Our starting design was a nanobody modelled against allophanate hydrolase from Rhodobacterales, or possibly just one domain of that enzyme. Every structure and every effect on binding here was a computer prediction, presumably a reasonable guess, and none was measured.

The target: MKRCGAQFGAIAQTDDSYRFHALVGMEPIRPGLIRGTPGSGAPISLELWEMTPAGLGQLLTMIDSPLGIGTLHLSDGRKVKGFICEAIAAQDGSEDITDLGDWRAYLAARTEAQTTLKKD

The starting nanobody: DVQLVESGGGLVQPGGSLRLSCVASGFNIIDYVMGWVRQAPGKGLEWVSEIIPNSYEFYADSVKGRFAISRDNAKNTLYLQMNRLKPEDTAVYYCARGEPKSTEFDYAGQGTQVTVSS

The predicted pose of the binder on its target:
Amino acid sequence: MKRCGAQFGAIAQTDDSYRFHALVGMEPIRPGLIRGTPGSGAPISLELWEMTPAGLGQLLTMIDSPLGIGTLHLSDGRKVKGFICEAIAAQDGSEDITDLGDWRAYLAARTEAQTTLKKD
Amino acid sequence: DVQLVESGGGLVQPGGSLRLSCVASGFNIIDYVMGWVRQAPGKGLEWVSEIIPNSYEFYADSVKGRFAISRDNAKNTLYLQMNRLKPEDTAVYYCARGEPKSTEFDYAGQGTQVTVSS
């Protein structure tokens, strides 16, 4: 059975100009990358996914402020389309998680905390 | 043992709604691409929708705006909310699993029949 959505390709990192935020007001919770000057952030781990132009169009319908699609600068010099985040998100109660540098690490820590507290 | 068990099909009038469920066992659905495919009478398989591990959703043009895929990771269950159903939606609906790297689904359930008729 053939798939027509998106296909995982590889892991990569941003250059060191990005600060990384957990957008805790969103459901589901989403990561946000805010670009600053070189060296103002850290390399952030990314998943690269392959999709058609039609698939990208569908993705855009699910994206709300403060997220958008823009050009991400990777540590190896590549430029790719990916999620970017408006700077206002840093002022509106997001959690700066740049030191973790990895969305999966953040989710794993959050899931462990929720599992410990949850009795459902 | 990978198993996918669909339910929620039935007979419904045009314009009606149904919610399909798919209970998975033998793996965690959060780690896979989960999707729905359908087979209308006398036709081949048609990809309907999929959801990837980071929760983004994709739909065939024929169902976009009418169908909504979702999952409940705690119950290991995939759903398809089908609204404004048309006679053309009549088909057997299969829940499917795929590896994120694969261009294909590797497992599917037994299917559940959806019939849209006055």

I'll number each chain sequentially, without an antibody numbering scheme. The binder sat against the beginning of the target chain. Its Val37, Leu45 and Phe105 gathered around target Met1, while its Glu50 formed a salt bridge with target Arg3. The binder's loop from Pro100 to Phe105 ran alongside, hydrogen bonding through its backbone. Further over, binder Ile52 and Pro53 rested on target Trp49, and binder residues 56 to 59 met the target helix carrying Gln58, Leu59 and Met62. This design served as the current lead when the trials began.

## Trial 1: E104D and F105L

Here's what E104D and F105L did to this binder: they lowered its predicted affinity. Binder Glu104 had touched target Met1, and Phe105 had lain against Met1 and Arg3 while bonding to the Met1 backbone. The variant could not be placed with confidence. Both replacements were smaller, so they may have left Met1 less well covered, though I can't separate their effects.

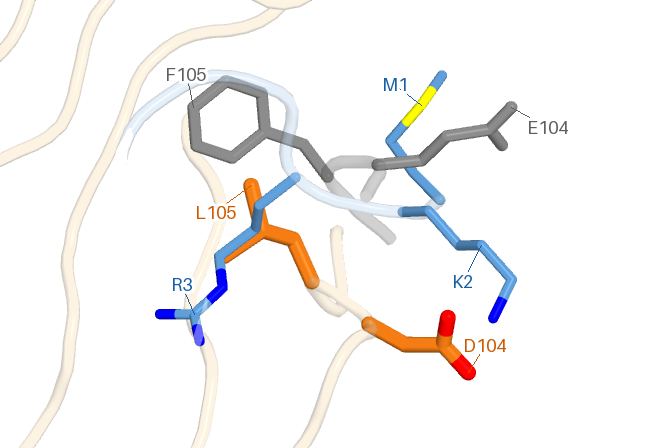
F105L and E104D, with old side chains in gray and new ones in orange, beside target Met1, Lys2 and Arg3 in blue. Each close-up shows one of several predicted models, with close polar atoms joined by dashes; the discussion ignores those that don't recur across predictions.

## Trial 2: I52Q and F58N

For I52Q with F58N, the model expected binding to fall. Binder Ile52 had leaned on target Trp49, and Phe58 had covered target Gly5, Ala6 and Gly55. No reliable pose emerged afterward. A tryptophan ring and a flat patch of small residues both tend to suit hydrophobic partners, and polar amides were plausibly poor substitutes.

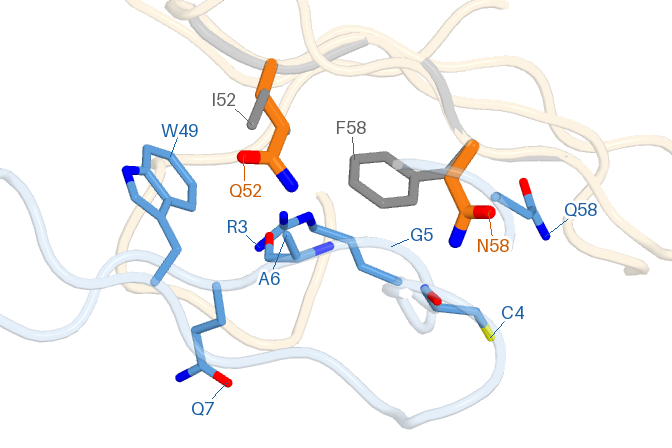
F58N and I52Q, laid onto the earlier pose, near target Gly5, Ala6 and Trp49.

## Trial 3: F58M and T103E

Next came F58M with T103E. This binder was predicted to bind more weakly than the current lead, and its placement was uncertain. Methionine kept position 58 hydrophobic but gave up the flat ring over target Gly5 and Ala6. Binder Thr103 had bonded to target Arg3 backbone to backbone, an interaction that needs no negative charge. Either mutation could have been responsible.

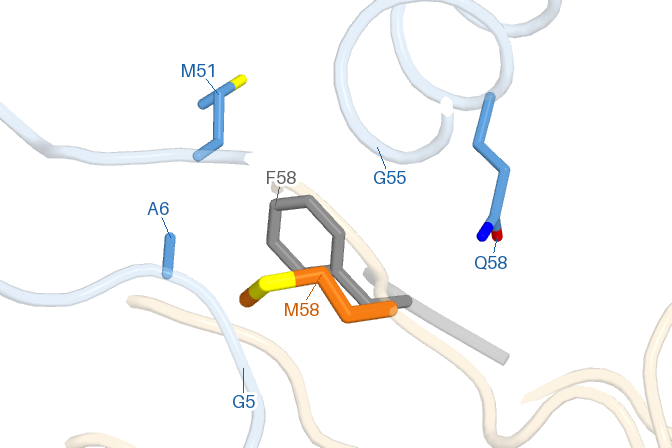
F58M beside target Gly5, Ala6, Met51, Gly55 and Gln58.

## Trial 4: E50V

Put simply, E50V made the modelled binder stick less tightly. Binder Glu50 had paired with target Arg3 and hydrogen bonded to the backbone of target Gly5 and Ala6. Valine can do neither job. With no dependable pose to inspect, I'd infer that the missing carboxylate was the cost.

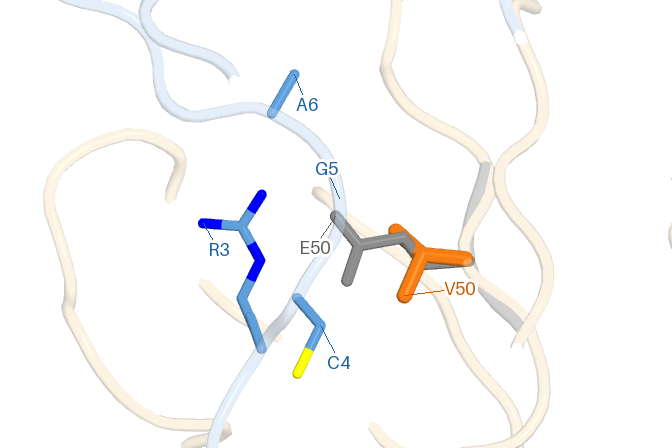
E50V, laid onto the earlier pose, beside target Arg3, Cys4, Gly5 and Ala6.

## Trial 5: Y59L and S102T

When Y59L and S102T were applied, the hold on the target was expected to weaken. Binder Tyr59 had hydrogen bonded to target Gln58, and Ser102 to target Arg3, each through its own backbone. In principle the replacements could have done the same, and the variant gave no trustworthy pose, so the contacts left this result unexplained.

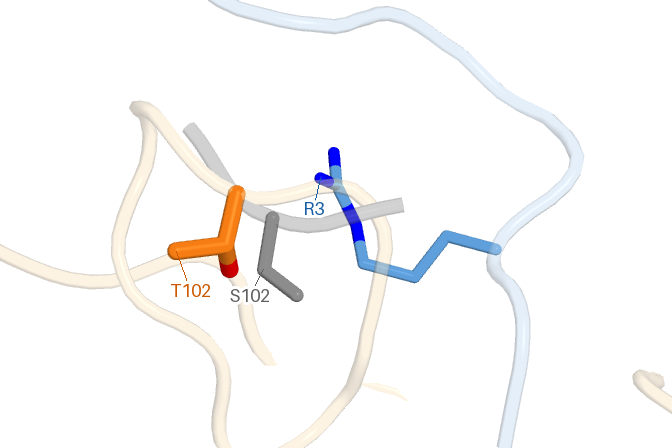
S102T next to target Arg3.

## Trial 6: P100D and S102Y

Here's what P100D and S102Y did: they reduced the computed affinity. Binder Pro100 had rested on target Trp49, its backbone bonding to Arg3 and Phe8, and Ser102 had also bonded to Arg3. The new contacts could not be established. Losing proline's rigidity may have loosened the loop, or the bulky tyrosine may have crowded it.

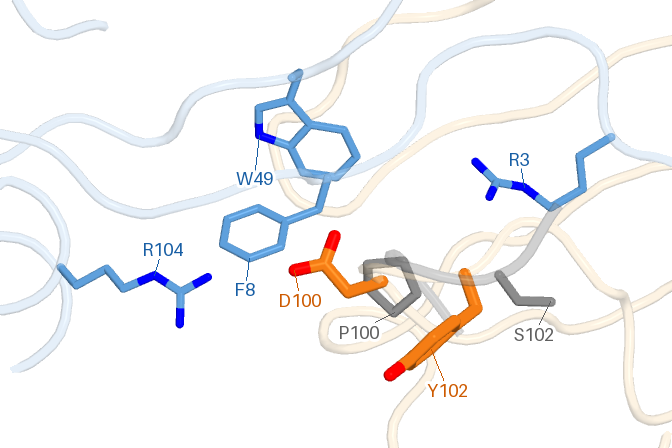
S102Y and P100D, laid onto the earlier pose, near target Arg3, Phe8 and Trp49.

## Trial 7: E50R

For E50R, the model expected binding to drop, and it settled on no convincing arrangement. The mutation put a positive charge where binder Glu50 had faced target Arg3, so repulsion was a likely problem. But remember that neutral valine had also lost ground. The simplest reading of both trials was that this spot needed its acid.

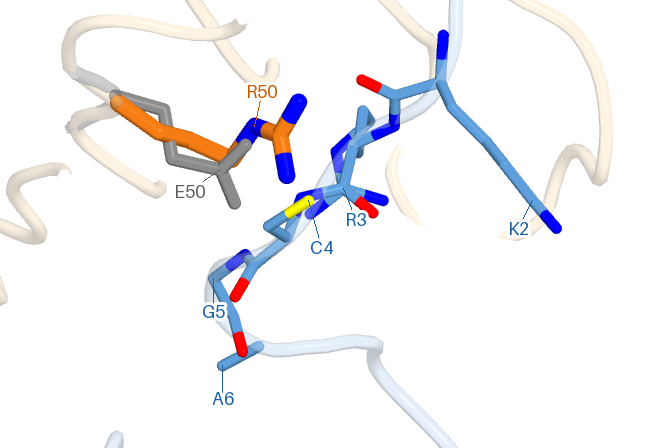
E50R, laid onto the earlier pose, near target Lys2, Arg3, Gly5 and Ala6.

## Trial 8: F105E

F105E was evaluated next, and this binder was predicted to bind more weakly than the current lead. The ring that had lain against target Met1 and Arg3 became a carboxylate, and the pose became uncertain. You might expect an acid to suit a nearby arginine, but covering the hydrophobic methionine probably mattered more.

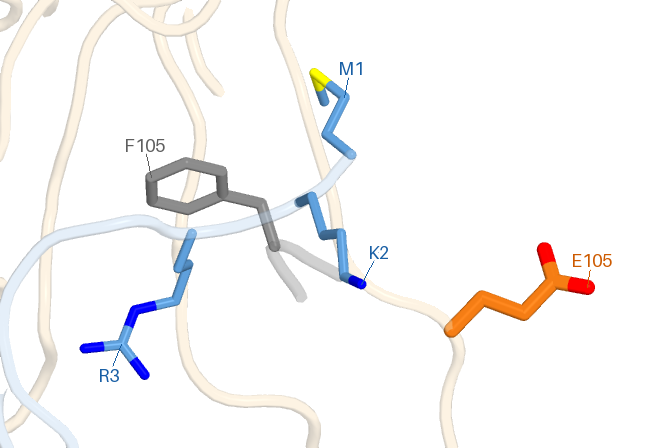
F105E, laid onto the earlier pose, beside target Met1, Lys2 and Arg3.

## Trial 9: Y56M and F58R

Put simply, Y56M with F58R loosened the predicted grip. Binder Tyr56 had nestled among target Arg30, Leu59, Met62 and Phe83, with Phe58 lying across the neighboring glycines and alanine. The variant had no clear placement. Trading both rings for flexible chains, one of them charged, presumably spoiled the fit to this largely nonpolar surface.

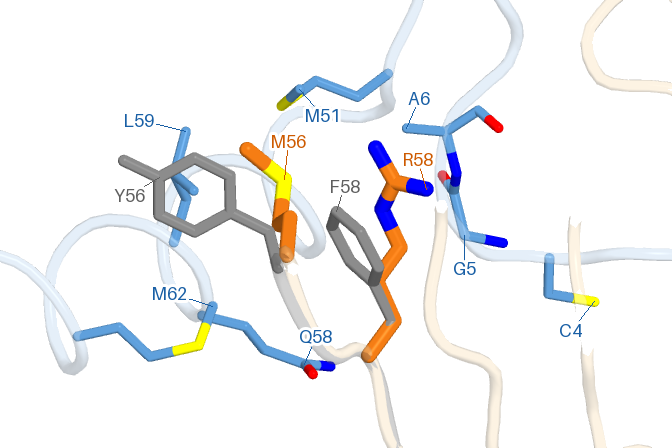
F58R and Y56M, laid onto the earlier pose, near target Gly5, Ala6, Leu59 and Met62.

## Trial 10: E57L

When E57L was applied, binding was expected to persist about unchanged. Leucine touched target Met62, just as glutamate had. Elsewhere, binder Glu50 lost its close packing against target Arg3 but kept the salt bridge. Position 57 apparently tolerated quite different chemistries, and the starting design remained the current lead.

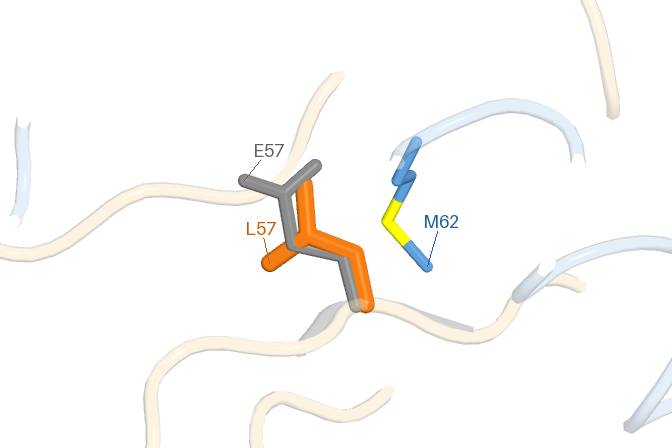
E57L beside target Met62.

## Trial 11: Y56W and Y59W

Here's what Y56W and Y59W did to this binder: they raised its predicted affinity. Trp56 kept the tyrosine's contacts with target Arg30, Leu59, Met62 and Phe83, and also reached Ile63. Trp59 retained the backbone bond to target Gln58 and now lay against Gln58 and Met62. Nearby, binder Phe58 picked up target Met51, while binder Lys64 let go of Gln58.

The larger rings seemed to cover the helix more fully, although neither could be credited alone. Both mutations were carried forward in the current lead.

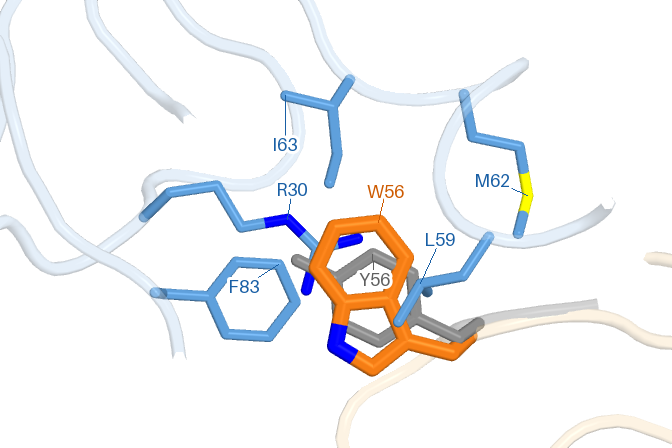
Y56W among target Arg30, Leu59, Met62, Ile63 and Phe83.

## Trial 12: V33D

For V33D, the model expected binding to fall sharply. In the current lead, binder Val33 was tucked against target Arg3 and Trp49, and with aspartate no credible pose remained. Burying a carboxylate means stripping away its water, and the nearby arginine presumably could not repay that cost.

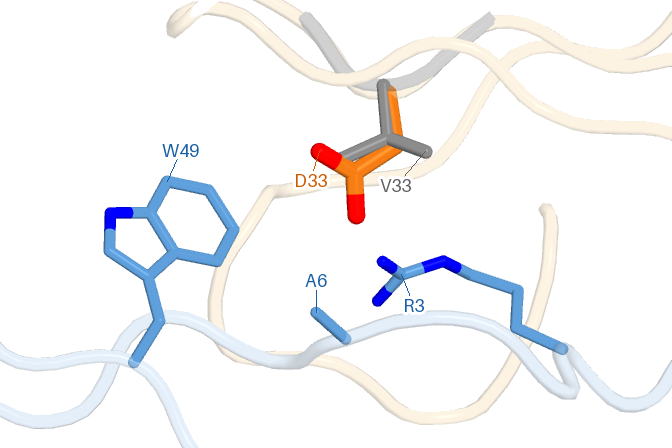
V33D, laid onto the earlier pose, near target Arg3, Ala6 and Trp49.

## Trial 13: P53G

Then P53G was evaluated. This binder was computed to bind more weakly than the current lead. Binder Pro53 had pressed against target Trp49, whereas the glycine variant could not be positioned reliably. Glycine removes the ring and frees the backbone, so the loop may have lost both packing and shape.

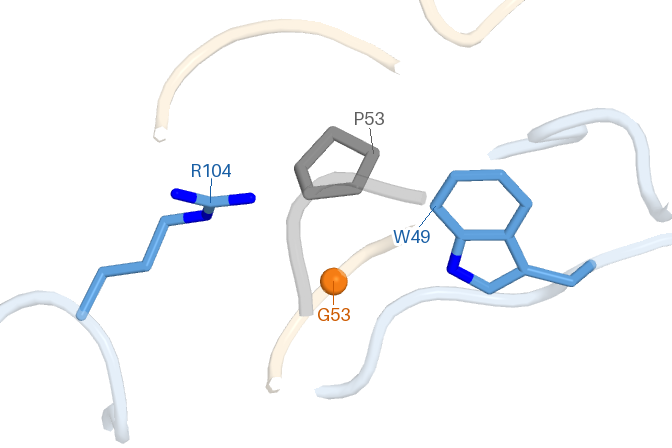
P53G near target Trp49 and Arg104.

## Trial 14: N54F

Put simply, N54F made the modelled binder stick more tightly. Binder Asn54 had offered only a backbone hydrogen bond to target Arg30. Phenylalanine kept that bond and laid its ring against target Trp103, Arg104 and Leu107, a helical surface that asparagine had left untouched. That added packing was the likely benefit, and Phe54 joined the current lead.

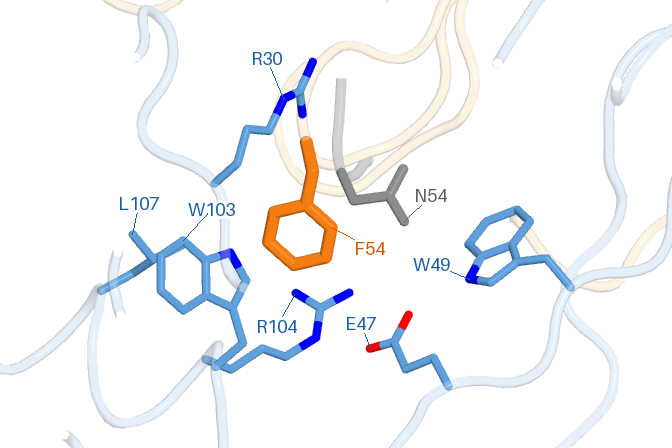
N54F near target Arg30, Trp103, Arg104 and Leu107.

## Trial 15: P100V

When P100V was applied, the hold on the target was predicted to weaken. Valine still touched target Phe8 and Trp49, but the backbone hydrogen bonds to Arg3 and Phe8 disappeared. This suggested that proline supplied more than a hydrophobic surface, perhaps holding the binder's loop in a shape suited to bonding.

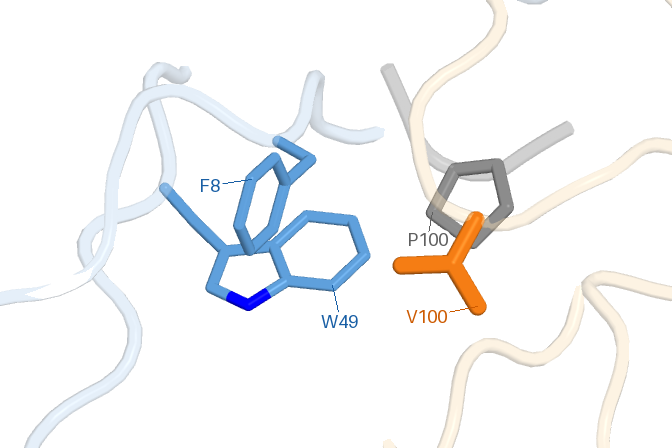
P100V beside target Phe8 and Trp49.

## Trial 16: F54Y and K101M

Here's what F54Y and K101M did: they lowered the expected affinity. Tyr54 gained packing and a hydrogen bond with target Glu47 but lost touch with Arg104. Met101 stayed against target Phe8, without the backbone bond that lysine had made to Gln7. Either loss might have mattered, and a new hydrogen bond was no guarantee of a better design.

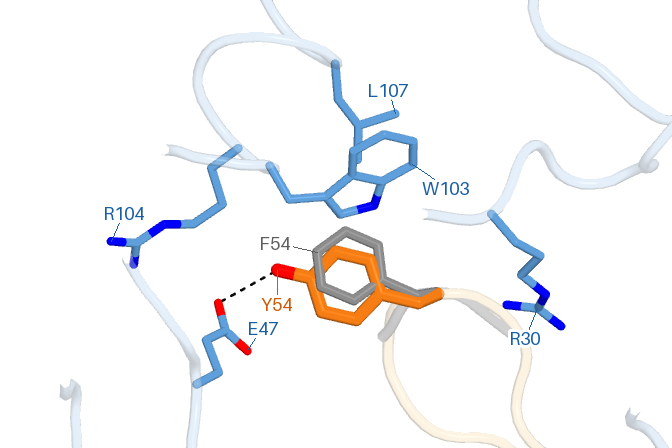
F54Y near target Arg30, Glu47, Trp103, Arg104 and Leu107.

## Trial 17: F54W and E57M

For F54W with E57M, the model expected binding to rise. Trp54 kept its contacts with target Arg30, Trp103 and Arg104. It gave up Leu107, but reached Trp49 and Glu47 and hydrogen bonded to the latter. Met57 touched target Met62 as glutamate had, and binder Trp56 gained target Leu67.

Tryptophan offers a broad ring with a hydrogen bond donor, a plausible match for this aromatic and acidic patch. Still, neither mutation was tried alone, and both entered the current lead.

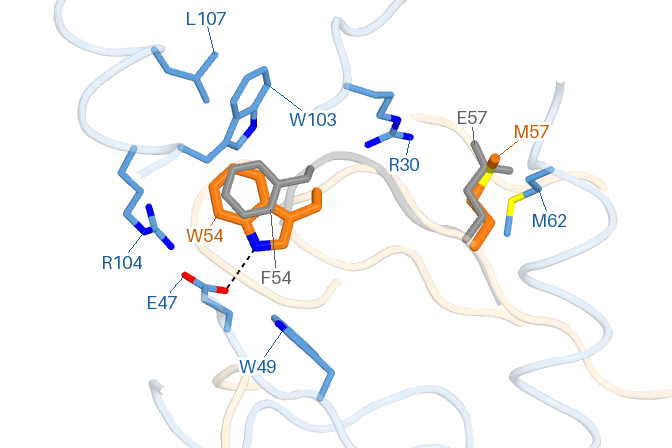
F54W and E57M near target Glu47, Trp49, Met62, Trp103 and Arg104.

## Trial 18: P53F and W59L

P53F was evaluated with W59L. This binder was predicted to bind far more weakly than the current lead. Phe53 met target Arg104 and Leu107 instead of Trp49, and binder Trp54 lost Trp49 and Glu47, hydrogen bond included. Leu59 kept only its backbone bond to target Gln58, which binder Lys64 touched again. The new ring may have displaced its neighbor while the smaller leucine uncovered the helix. Neither mutation was kept.

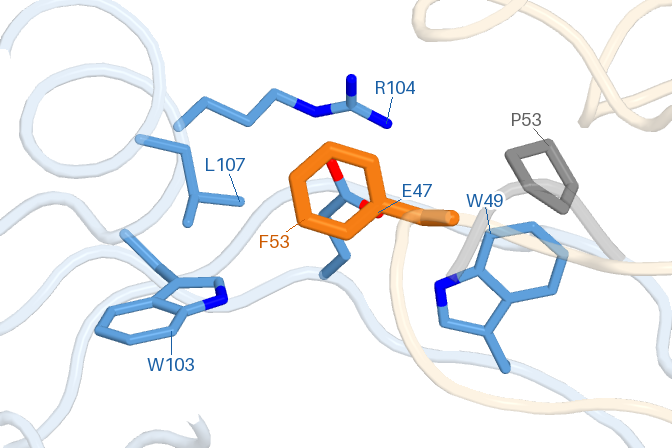
P53F near target Glu47, Trp49, Arg104 and Leu107.

## What the predictions favored

The best design overall came from trial 17. It differed from the start by N54W, Y56W, E57M and Y59W and ranked far above it, with an interface predicted at moderate confidence.

Its sequence: DVQLVESGGGLVQPGGSLRLSCVASGFNIIDYVMGWVRQAPGKGLEWVSEIIPWSWMFWADSVKGRFAISRDNAKNTLYLQMNRLKPEDTAVYYCARGEPKSTEFDYAGQGTQVTVSS

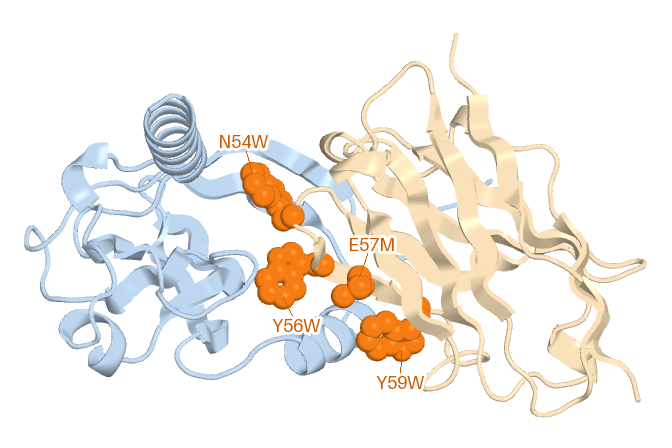
The whole final complex, with the target in pale blue, the binder in pale orange and the side chains that differ from the start as orange spheres.

So what did this target want from a binder? Around the beginning of the target chain, the predictions favored an acidic Glu50 facing target Arg3, a small nonpolar Val33 beside it, and an aromatic Phe105 over target Met1. Against target Trp49, they favored keeping the binder's Pro53 and Pro100. Hydrophobic Ile52 and aromatic Phe58 also looked worth keeping, though they were changed only alongside other positions.

Toward the target's helices, the predictions favored large aromatic side chains: tryptophan at binder position 54, where it could also bond to target Glu47, and tryptophans at 56 and 59 together. Position 57 appeared permissive, with methionine in the best design.

The changes to avoid, by these predictions, were removing or reversing the charge at binder position 50, putting acids at 33 or 105, replacing either proline, and trading the interface's aromatic rings for smaller or more flexible side chains.